# Mutating a nanobody against a DNA methyltransferase

The target is the site-specific DNA-methyltransferase (adenine-specific) from Mangrovimonas sp.

Target sequence: MGSIKGQRHNTYIQGRYAHLNPNDVVFTPDVLAKEIVSMFDIKGRILEPCKGEGAFLKYLPEGTMWCEIVDGRNFFDFTEQVDWIITNPPYSDFNRFLDHCFELAENIVLLVPVAKMFKSMGTIRKVFAYGNIVSIEWLPASRAGFPFGFPCGIFYIKRNYHGNTAMKPLNNSTQQVLWGNEVASDIEL

Starting nanobody, numbered sequentially rather than by an antibody scheme: QVQLVESGGGLVQAGGSLRLSCAASGRTFSTLDLAWFRQAPGKEREFVAAVDSDGIINYADSVKGRFTISRDNAKNTVFLQMNSLKPEDTAVYYCAAMSWPDGVLSGAGLVYWGQGTQVTVSS

Computed backbone of the complex, before any changes:
Amino acid sequence: MGSIKGQRHNTYIQGRYAHLNPNDVVFTPDVLAKEIVSMFDIKGRILEPCKGEGAFLKYLPEGTMWCEIVDGRNFFDFTEQVDWIITNPPYSDFNRFLDHCFELAENIVLLVPVAKMFKSMGTIRKVFAYGNIVSIEWLPASRAGFPFGFPCGIFYIKRNYHGNTAMKPLNNSTQQVLWGNEVASDIEL
Amino acid sequence: QVQLVESGGGLVQAGGSLRLSCAASGRTFSTLDLAWFRQAPGKEREFVAAVDSDGIINYADSVKGRFTISRDNAKNTVFLQMNSLKPEDTAVYYCAAMSWPDGVLSGAGLVYWGQGTQVTVSS
Repeated sequence: MGSIKGQRHNTYIQGRYAHLNPNDVVFTPDVLAKEIVSMFDIKGRILEPCKGEGAFLKYLPEGTMWCEIVDGRNFFDFTEQVDWIITNPPYSDFNRFLDHCFELAENIVLLVPVAKMFKSMGTIRKVFAYGNIVSIEWLPASRAGFPFGFPCGIFYIKRNYHGNTAMKPLNNSTQQVLWGNEVASDIEL
Repeated sequence: QVQLVESGGGLVQAGGSLRLSCAASGRTFSTLDLAWFRQAPGKEREFVAAVDSDGIINYADSVKGRFTISRDNAKNTVFLQMNSLKPEDTAVYYCAAMSWPDGVLSGAGLVYWGQGTQVTVSS
């Protein structure tokens, strides 16, 4: 039996989602969130619009703003201009989510399945109207904590950026998410 | 909440075909990501195939070219067409769904499992 605090935390998480009766609840892995935050010089006014249980917030500066609909803070009601958005967003209605990010932020970091970002010319045109993708770091879904196997990318998108996009696999191959065994670790890298 | 019910499992000869169905209820089906997993005796549950809410599809390497996932949003059903079956495909097959609270704005992914349907491929 864990500590009384640990026991209350688990019960609290179960209670927060109980009315939806899930078999499991998944969030951004802590190790990956730490890696992503460390990749960029994130400072100034910062927003995490879909915090979940706060994996990214743990590694962001104090005073970072956040939204989470389960906690009563709807991202679509947020209207302040920010220097950075960083999140692992939900993937339904992704274009509406992007539109709102583009209204608010100078720099946007998204952990998403690669195919969502490139699914249509409409999405691509929105990105180019806003600026461009500065970089993409590729990773398997298992590293991102997504059980359904969709390859993911860490996308850095910047307002009025017109340079080339750098693309490469995520180099920290000794870390892996423990959700499955389908993804080979690159233990030599 | 989401409820998932699989059907279509059974016994089939190696080289044969079988089609699994999974009926979903409880949430708007078109917003769900859907997947099939399988679990052989003594092994961990493993990913087979997924189709997301936009229709984007992914397969495990072991089933590419043999299995086809599809969804019919009008019937609230996801399918797995399994061709060229091998004894190694013998497992309980589970339908899975993933959704987010209030559709689109939460960092919490909710996972739902069906009860499973047995597929046995005889040599």

All structures and effects on binding described here are a model's predictions, not measurements.

## Trial 1: V104G

V104G in CDR3 makes the nanobody more likely to bind, by the model. Valine rests against target Ser92 and Asp93, whereas glycine only grazes Pro90 and Ser92. A hydrophobic branch may suit those polar neighbors poorly, or the loop may benefit from glycine's freedom. This design becomes the parent, on which subsequent mutations are made.

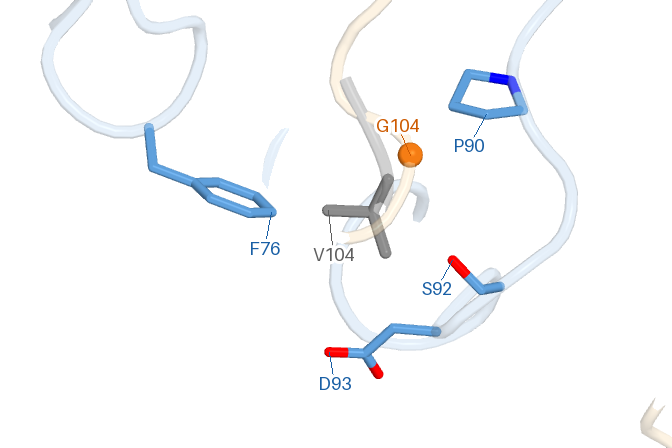
V104G near target Pro90, Ser92 and Asp93, with the old side chain gray, the new residue orange and target residues blue. In every panel, a dashed line is a polar contact in that particular model; the discussion ignores those that don't recur across predictions.

## Trial 2: I56T+Y112A

With I56T in CDR2 and Y112A in CDR3, the model finds binding less likely. Thr56 keeps isoleucine's contact with target Phe150 but misses Ala115. Ala112 loses tyrosine's hydrogen bond to the target's Leu20 backbone and its contacts with Asn21 and Pro22. Either loss could be responsible.

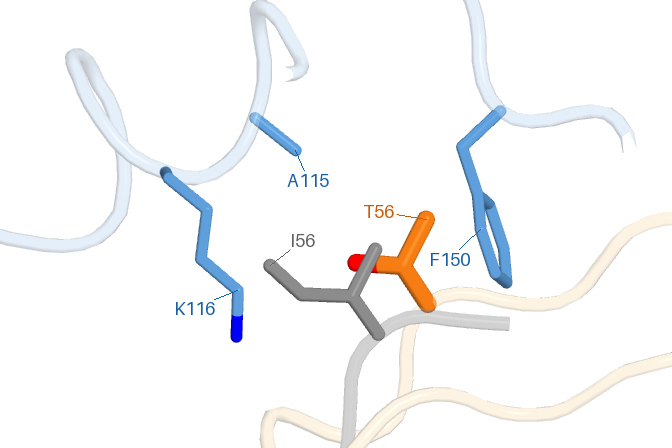
I56T beside target Ala115, Lys116 and Phe150.

## Trial 3: D54L+P101R+A108L

Combining D54L in CDR2 with P101R+A108L in CDR3 lowers the predicted likelihood of binding. Leu54 cannot form aspartate's salt bridges to target Lys116 and Lys119. Binder Asp52 also loses its bridge to Lys116, although binder Asp33 and Ser53 now engage that lysine. Arg101 leaves target Leu20 and Val70 for Pro89 and Pro90, while Leu108 keeps alanine's partners. Lost charge pairing is one plausible cost.

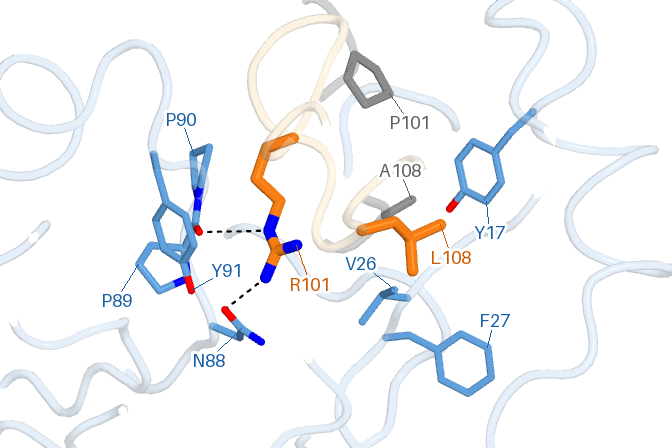
A108L and P101R with target Tyr17, Phe27, Pro89 and Pro90.

## Trial 4: G109A

G109A in CDR3 leaves the modelled likelihood of binding about the same, so the parent stays. Both residues hydrogen-bond to target Val26 backbone to backbone, which requires no side chain. The added methyl seems tolerated, though binder Met98 loses contact with that valine.

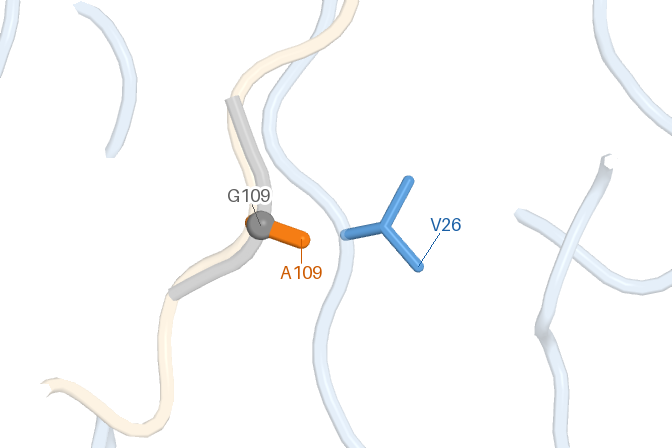
G109A next to target Val26.

## Trial 5: D102Y

The model sees little difference with D102Y in CDR3, and it is not kept. Tyrosine retains aspartate's contact with target Ile69, reaches Val70 and hydrogen-bonds to His19. Meanwhile binder Pro101 loses target Val70, so gains and losses may cancel.

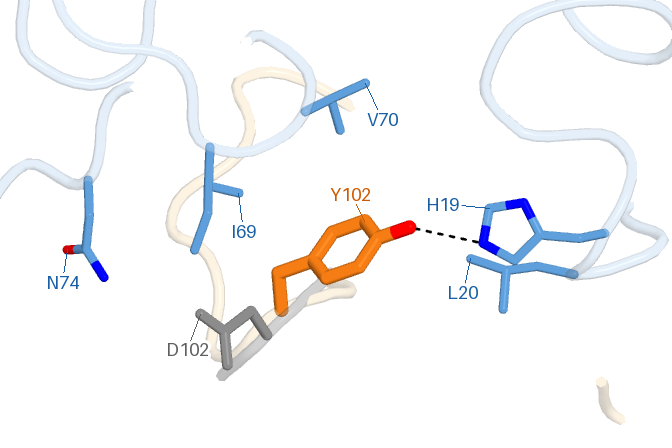
D102Y among target His19, Ile69 and Val70.

## Trial 6: I57T+P101L+G104E

I57T in CDR2 with P101L+G104E in CDR3 is less likely to bind, by the model. Position 57 only brushes target Phe150 either way. Leu101 holds target Leu20 but loses Val70. Glu104 gains a hydrogen bond to target Ser92 as binder Gly103 loses its own. Replacing both a proline and a glycine may disturb the loop's preferred shape.

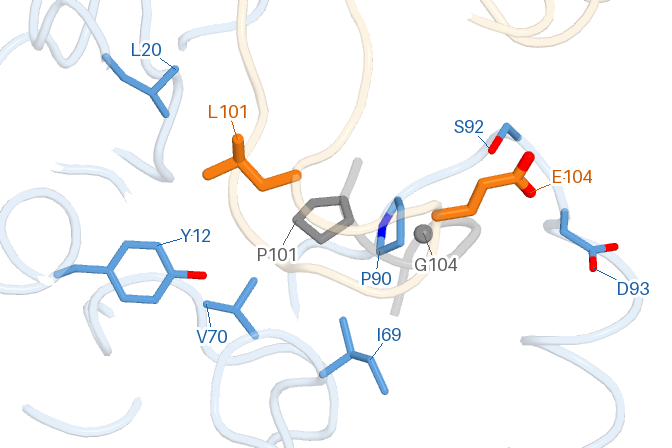
P101L and G104E with target Leu20, Val70 and Ser92.

## Trial 7: V51L+D54S+L110I

Predicted binding becomes less likely with V51L+D54S in CDR2 and L110I in CDR3. Position 51 remains peripheral, and Ile110 trades target Pro22 and Val25 for Tyr17. Ser54 gives up the salt bridges to target Lys116 and Lys119, and binder Asp52 loses its bridge too. The echo of trial 3 suggests that the charge at 54 matters, though neither trial isolates it.

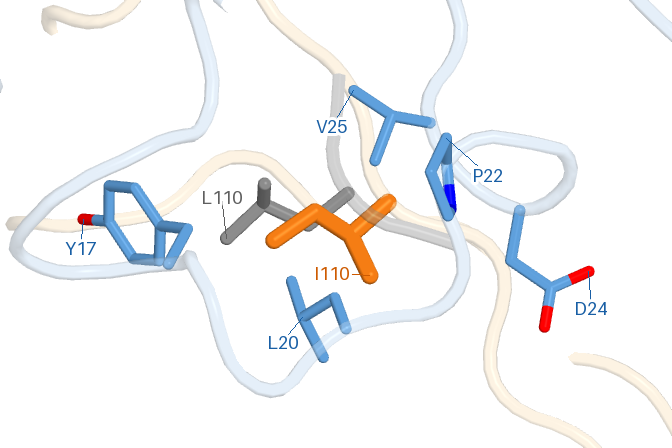
L110I among target Tyr17, Leu20, Pro22 and Val25.

## Trial 8: G103H

G103H in CDR3 is about as likely to bind as the parent, by the model, and is set aside. Glycine's backbone hydrogen bond to target Ser92 gives way to a glancing contact, which suggests that this bond is dispensable.

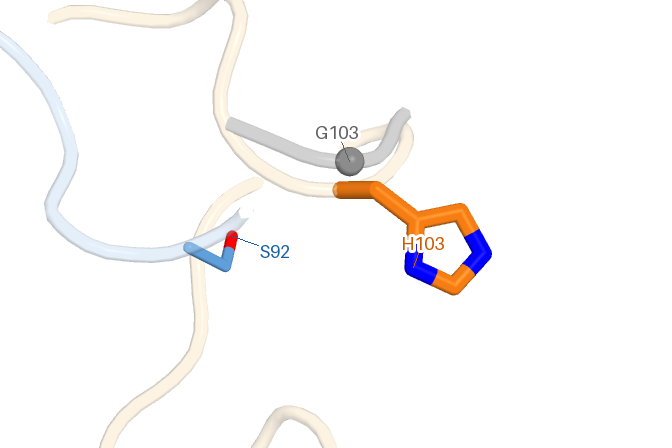
G103H beside target Ser92.

## Trial 9: W100Y+P101L+L105Q

The model rates W100Y+P101L+L105Q, all in CDR3, as less likely to bind. Tyr100 lies against target Pro90 and Tyr91, as tryptophan does. Leu101 moves from target Leu20 and Val70 to Tyr17. Gln105 stays beside target Ile69 and Phe76 but loses Phe75 and the backbone hydrogen bond to Ile69. The contacts cast more suspicion on positions 101 and 105.

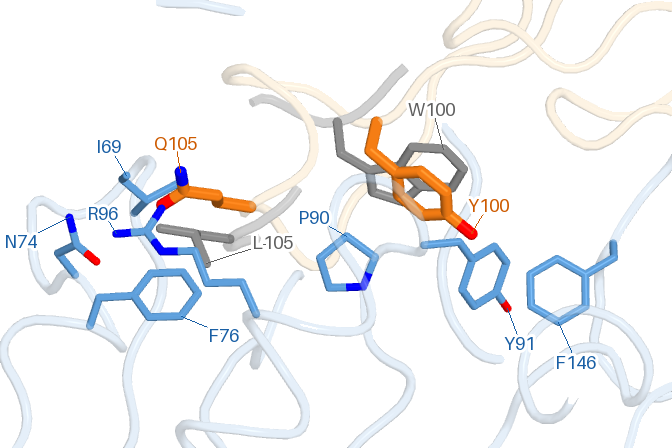
L105Q and W100Y with target Ile69, Phe76, Pro90 and Tyr91.

## Trial 10: P101L+L105Q+A108G

P101L+L105Q+A108G in CDR3 reduces the computed likelihood of binding. Leu101 again moves to target Tyr17. Gln105 leaves target Ile69, Phe75 and Phe76 altogether for Phe27 and Gly52, and Gly108 lacks the methyl that meets target Tyr17 and Phe27. Binder Ser106 finds new hydrogen bonds, but they apparently cannot offset the disrupted hydrophobic contacts.

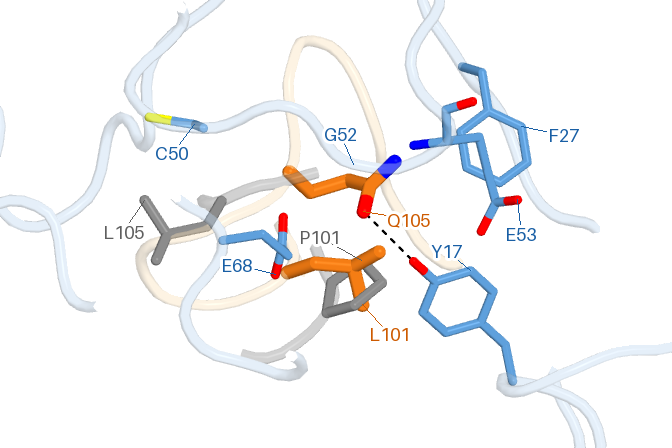
L105Q and P101L near target Tyr17, Phe27 and Gly52, with the old binder laid onto the new pose.

## Trial 11: V111L

With V111L in CDR3, predicted binding is essentially unchanged, and valine stays. Leucine reaches target Pro147 and Phe148 but gives up Val26 and a backbone hydrogen bond to Asn23, keeping the one to Asp24. This looks like an even exchange.

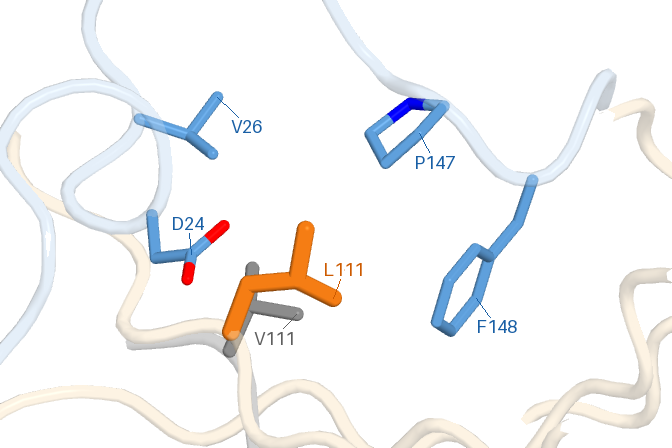
V111L among target Asp24, Val26, Pro147 and Phe148.

## Trial 12: S99D+L105G+G109A

The model rates S99D+L105G+G109A, all in CDR3, as more likely to bind, making it the new parent. Position 99 has no stable target contact before or after. Gly105 sheds leucine's contacts with target Ile69, Phe75 and Phe76 yet, unlike glutamine, preserves the backbone hydrogen bond to Ile69. Ala109 keeps its bond to target Val26, while binder Ser53 and Asn58 gain hydrogen bonds to target Lys116 and the Phe148 backbone, respectively.

The backbone at 105 may therefore matter more than the side chain. G109A alone was neutral, but the gain cannot be assigned to any one mutation.

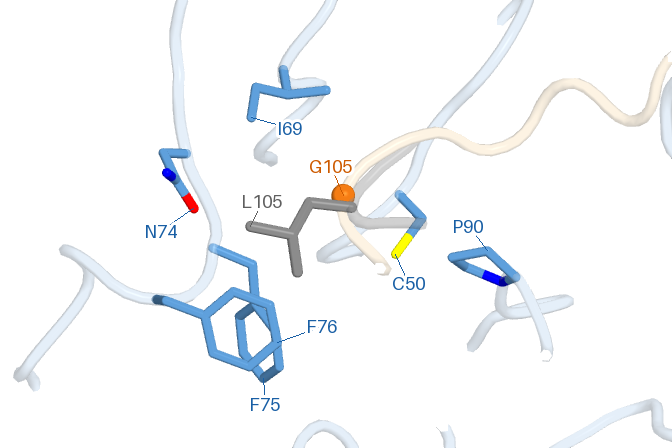
L105G beside target Ile69, Phe75 and Phe76.

## Trial 13: A50L

A50L in CDR2 makes binding less likely, by the model. Leucine meets target Phe148 and Phe150 just as alanine does, but the pose shifts, and binder Asp52 and Ile56 lose their contact with Phe150. The larger side chain probably crowds a site that these aromatic rings already fill.

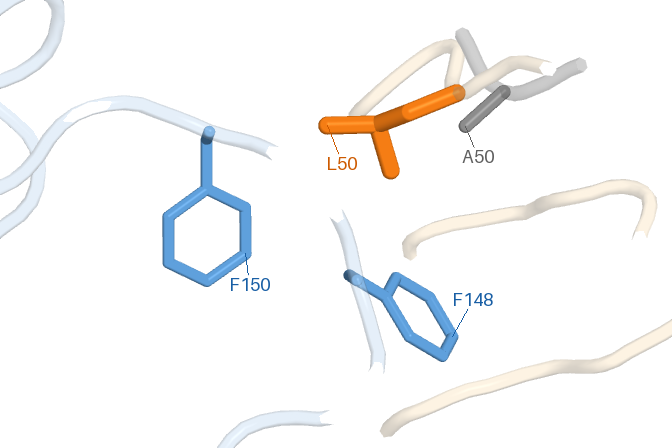
A50L against target Phe148 and Phe150.

## Trial 14: I56Y+N58G+W100Y

The predicted likelihood of binding falls with I56Y+N58G in CDR2 and W100Y in CDR3. Tyr56 leaves target Phe150 for Ala115 and Lys119. Gly58 loses the hydrogen bond to the target's Phe148 backbone and only skims Phe150. Tyr100 stays on target Pro90 and Tyr91, but without the parent's backbone bond to Ser92. Uncovering target Phe150 is a plausible cause, though W100Y may contribute.

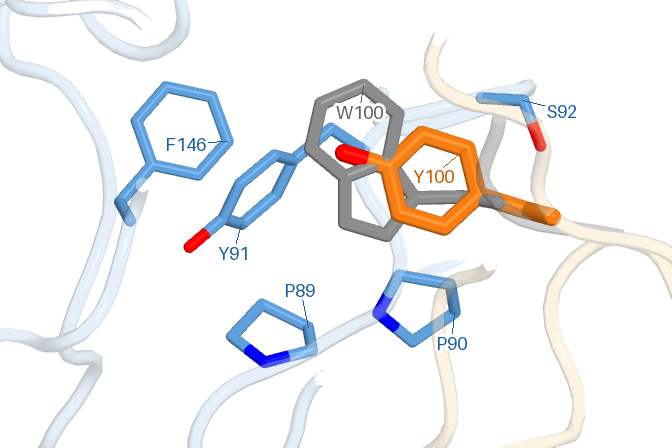
W100Y near target Pro90, Tyr91 and Ser92.

## Trial 15: V51L+G105L+G107I

V51L in CDR2 with G105L+G107I in CDR3 is far less likely to bind, by the model. Position 51 stays peripheral. Leu105 touches target Ile69 and Phe76 but loses the backbone bond to Ile69. Ile107 loses glycine's backbone bond to target Glu68, instead meeting Cys50, Lys51, Gly52 and Asn88, and the pose shifts. Since earlier parents accommodate Leu105, bulk at 107 is the leading suspect, although it is not tested alone.

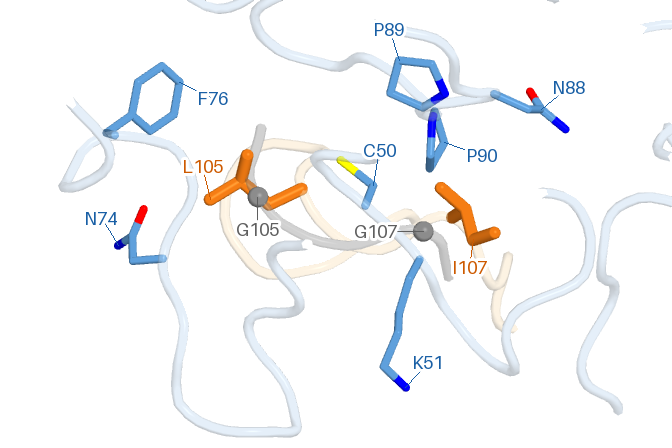
G107I and G105L with target Cys50, Lys51, Phe76 and Asn88.

## Trial 16: A96S

A96S, at the base of CDR3, makes no appreciable difference to predicted binding and is not carried forward. Both residues contact target Phe148, so a small side chain seems sufficient with or without a hydroxyl.

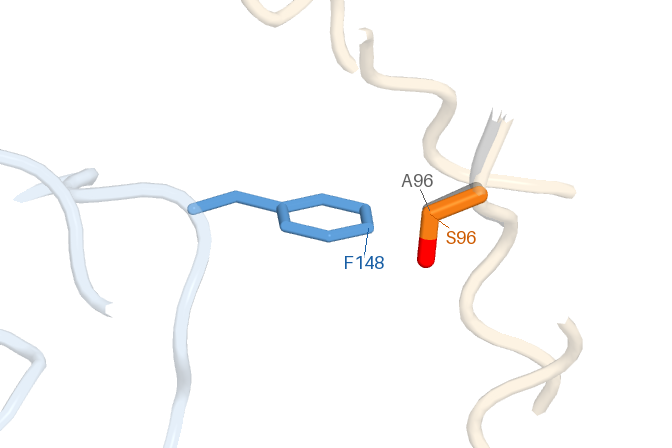
A96S beside target Phe148.

## Trial 17: S53L+P101N

Pairing S53L in CDR2 with P101N in CDR3 leaves the nanobody less likely to bind, by the model. Leu53 cannot make serine's hydrogen bond to target Lys116, and position 101 moves from target Tyr17 to Pro90. The pose shifts, and binder Asp102 loses a salt bridge to target Arg16. Losing either the hydroxyl or proline's restraint on the loop could explain this.

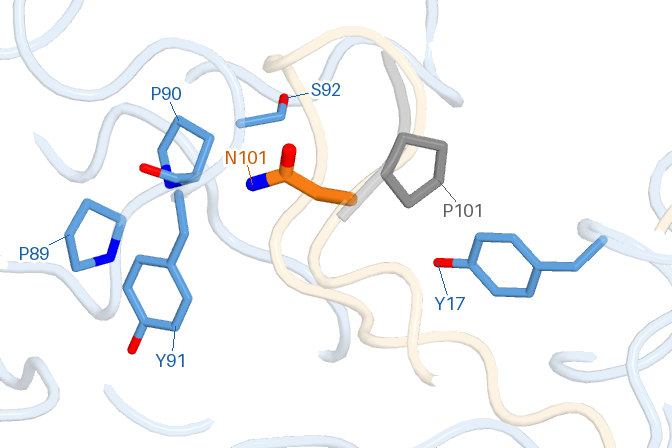
P101N near target Tyr17 and Pro90.

## Trial 18: N58R+D102P

With N58R in CDR2 and D102P in CDR3, the model finds binding more likely, and both are kept. Arg58 moves asparagine's hydrogen bond from the backbone of target Phe148 to that of Gly149, and lies along Gly149 and Phe150. Pro102 exchanges aspartate's contacts with target Arg16, Tyr17 and Ile69 for Leu20. In the shifted pose, binder Pro101 regains target Leu20 and Val70, and binder Ile56 regains target Ala115. A stiffer loop and fuller hydrophobic contact may outweigh the lost salt bridge to Arg16, but the two mutations cannot be separated.

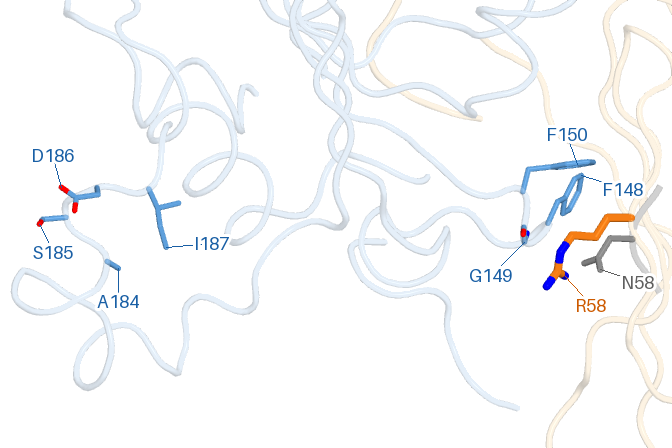
N58R beside target Phe148, Gly149 and Phe150.

## The resulting design and its lessons

The best design comes from trial 18 and carries N58R+S99D+D102P+V104G+L105G+G109A. By the model, it is far more likely to bind than the starting nanobody, and its interface is confidently predicted.

Final sequence: QVQLVESGGGLVQAGGSLRLSCAASGRTFSTLDLAWFRQAPGKEREFVAAVDSDGIIRYADSVKGRFTISRDNAKNTVFLQMNSLKPEDTAVYYCAAMDWPPGGGSGAALVYWGQGTQVTVSS

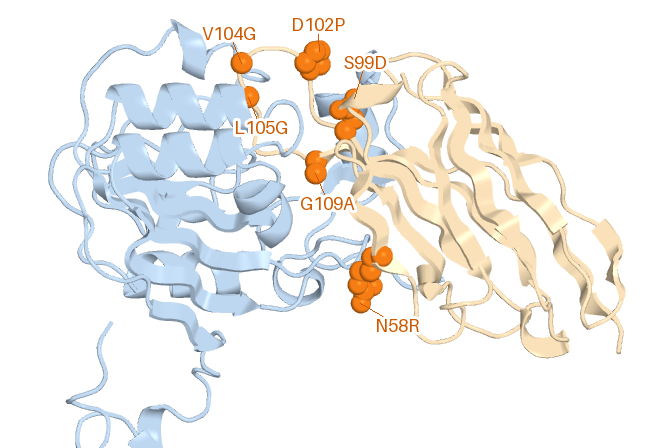
The final complex, with the target pale blue, the binder pale orange and side chains that differ from the start as orange spheres.

Around target Phe148 and Phe150, the predictions favor a largely hydrophobic cradle: binder Phe37, Phe47, Ile56 and Met98, with small residues at 35, 50 and 96 and Arg58 bonding to the target backbone. Opposite target Lys116 and Lys119, they favor acidic and polar side chains, namely binder Asp52, Ser53 and Asp54.

In CDR3, they favor Trp100 against target Pro90 and Tyr91, prolines at 101 and 102 by target Leu20, and Ala108, Leu110 and Tyr112 along the target stretch from Tyr17 to Phe27. Much of the rest relies on the binder's backbone: glycines 104, 105 and 107 bond to target Phe75, Ile69 and Glu68, and positions 109 and 111 to target Val26, Asn23 and Asp24.

The clearest thing to avoid is bulk at binder position 50. On the less direct evidence of combined mutations, the predictions also disfavor bulk at 107, glutamine at 105, replacing Pro101 and removing the charge at 54.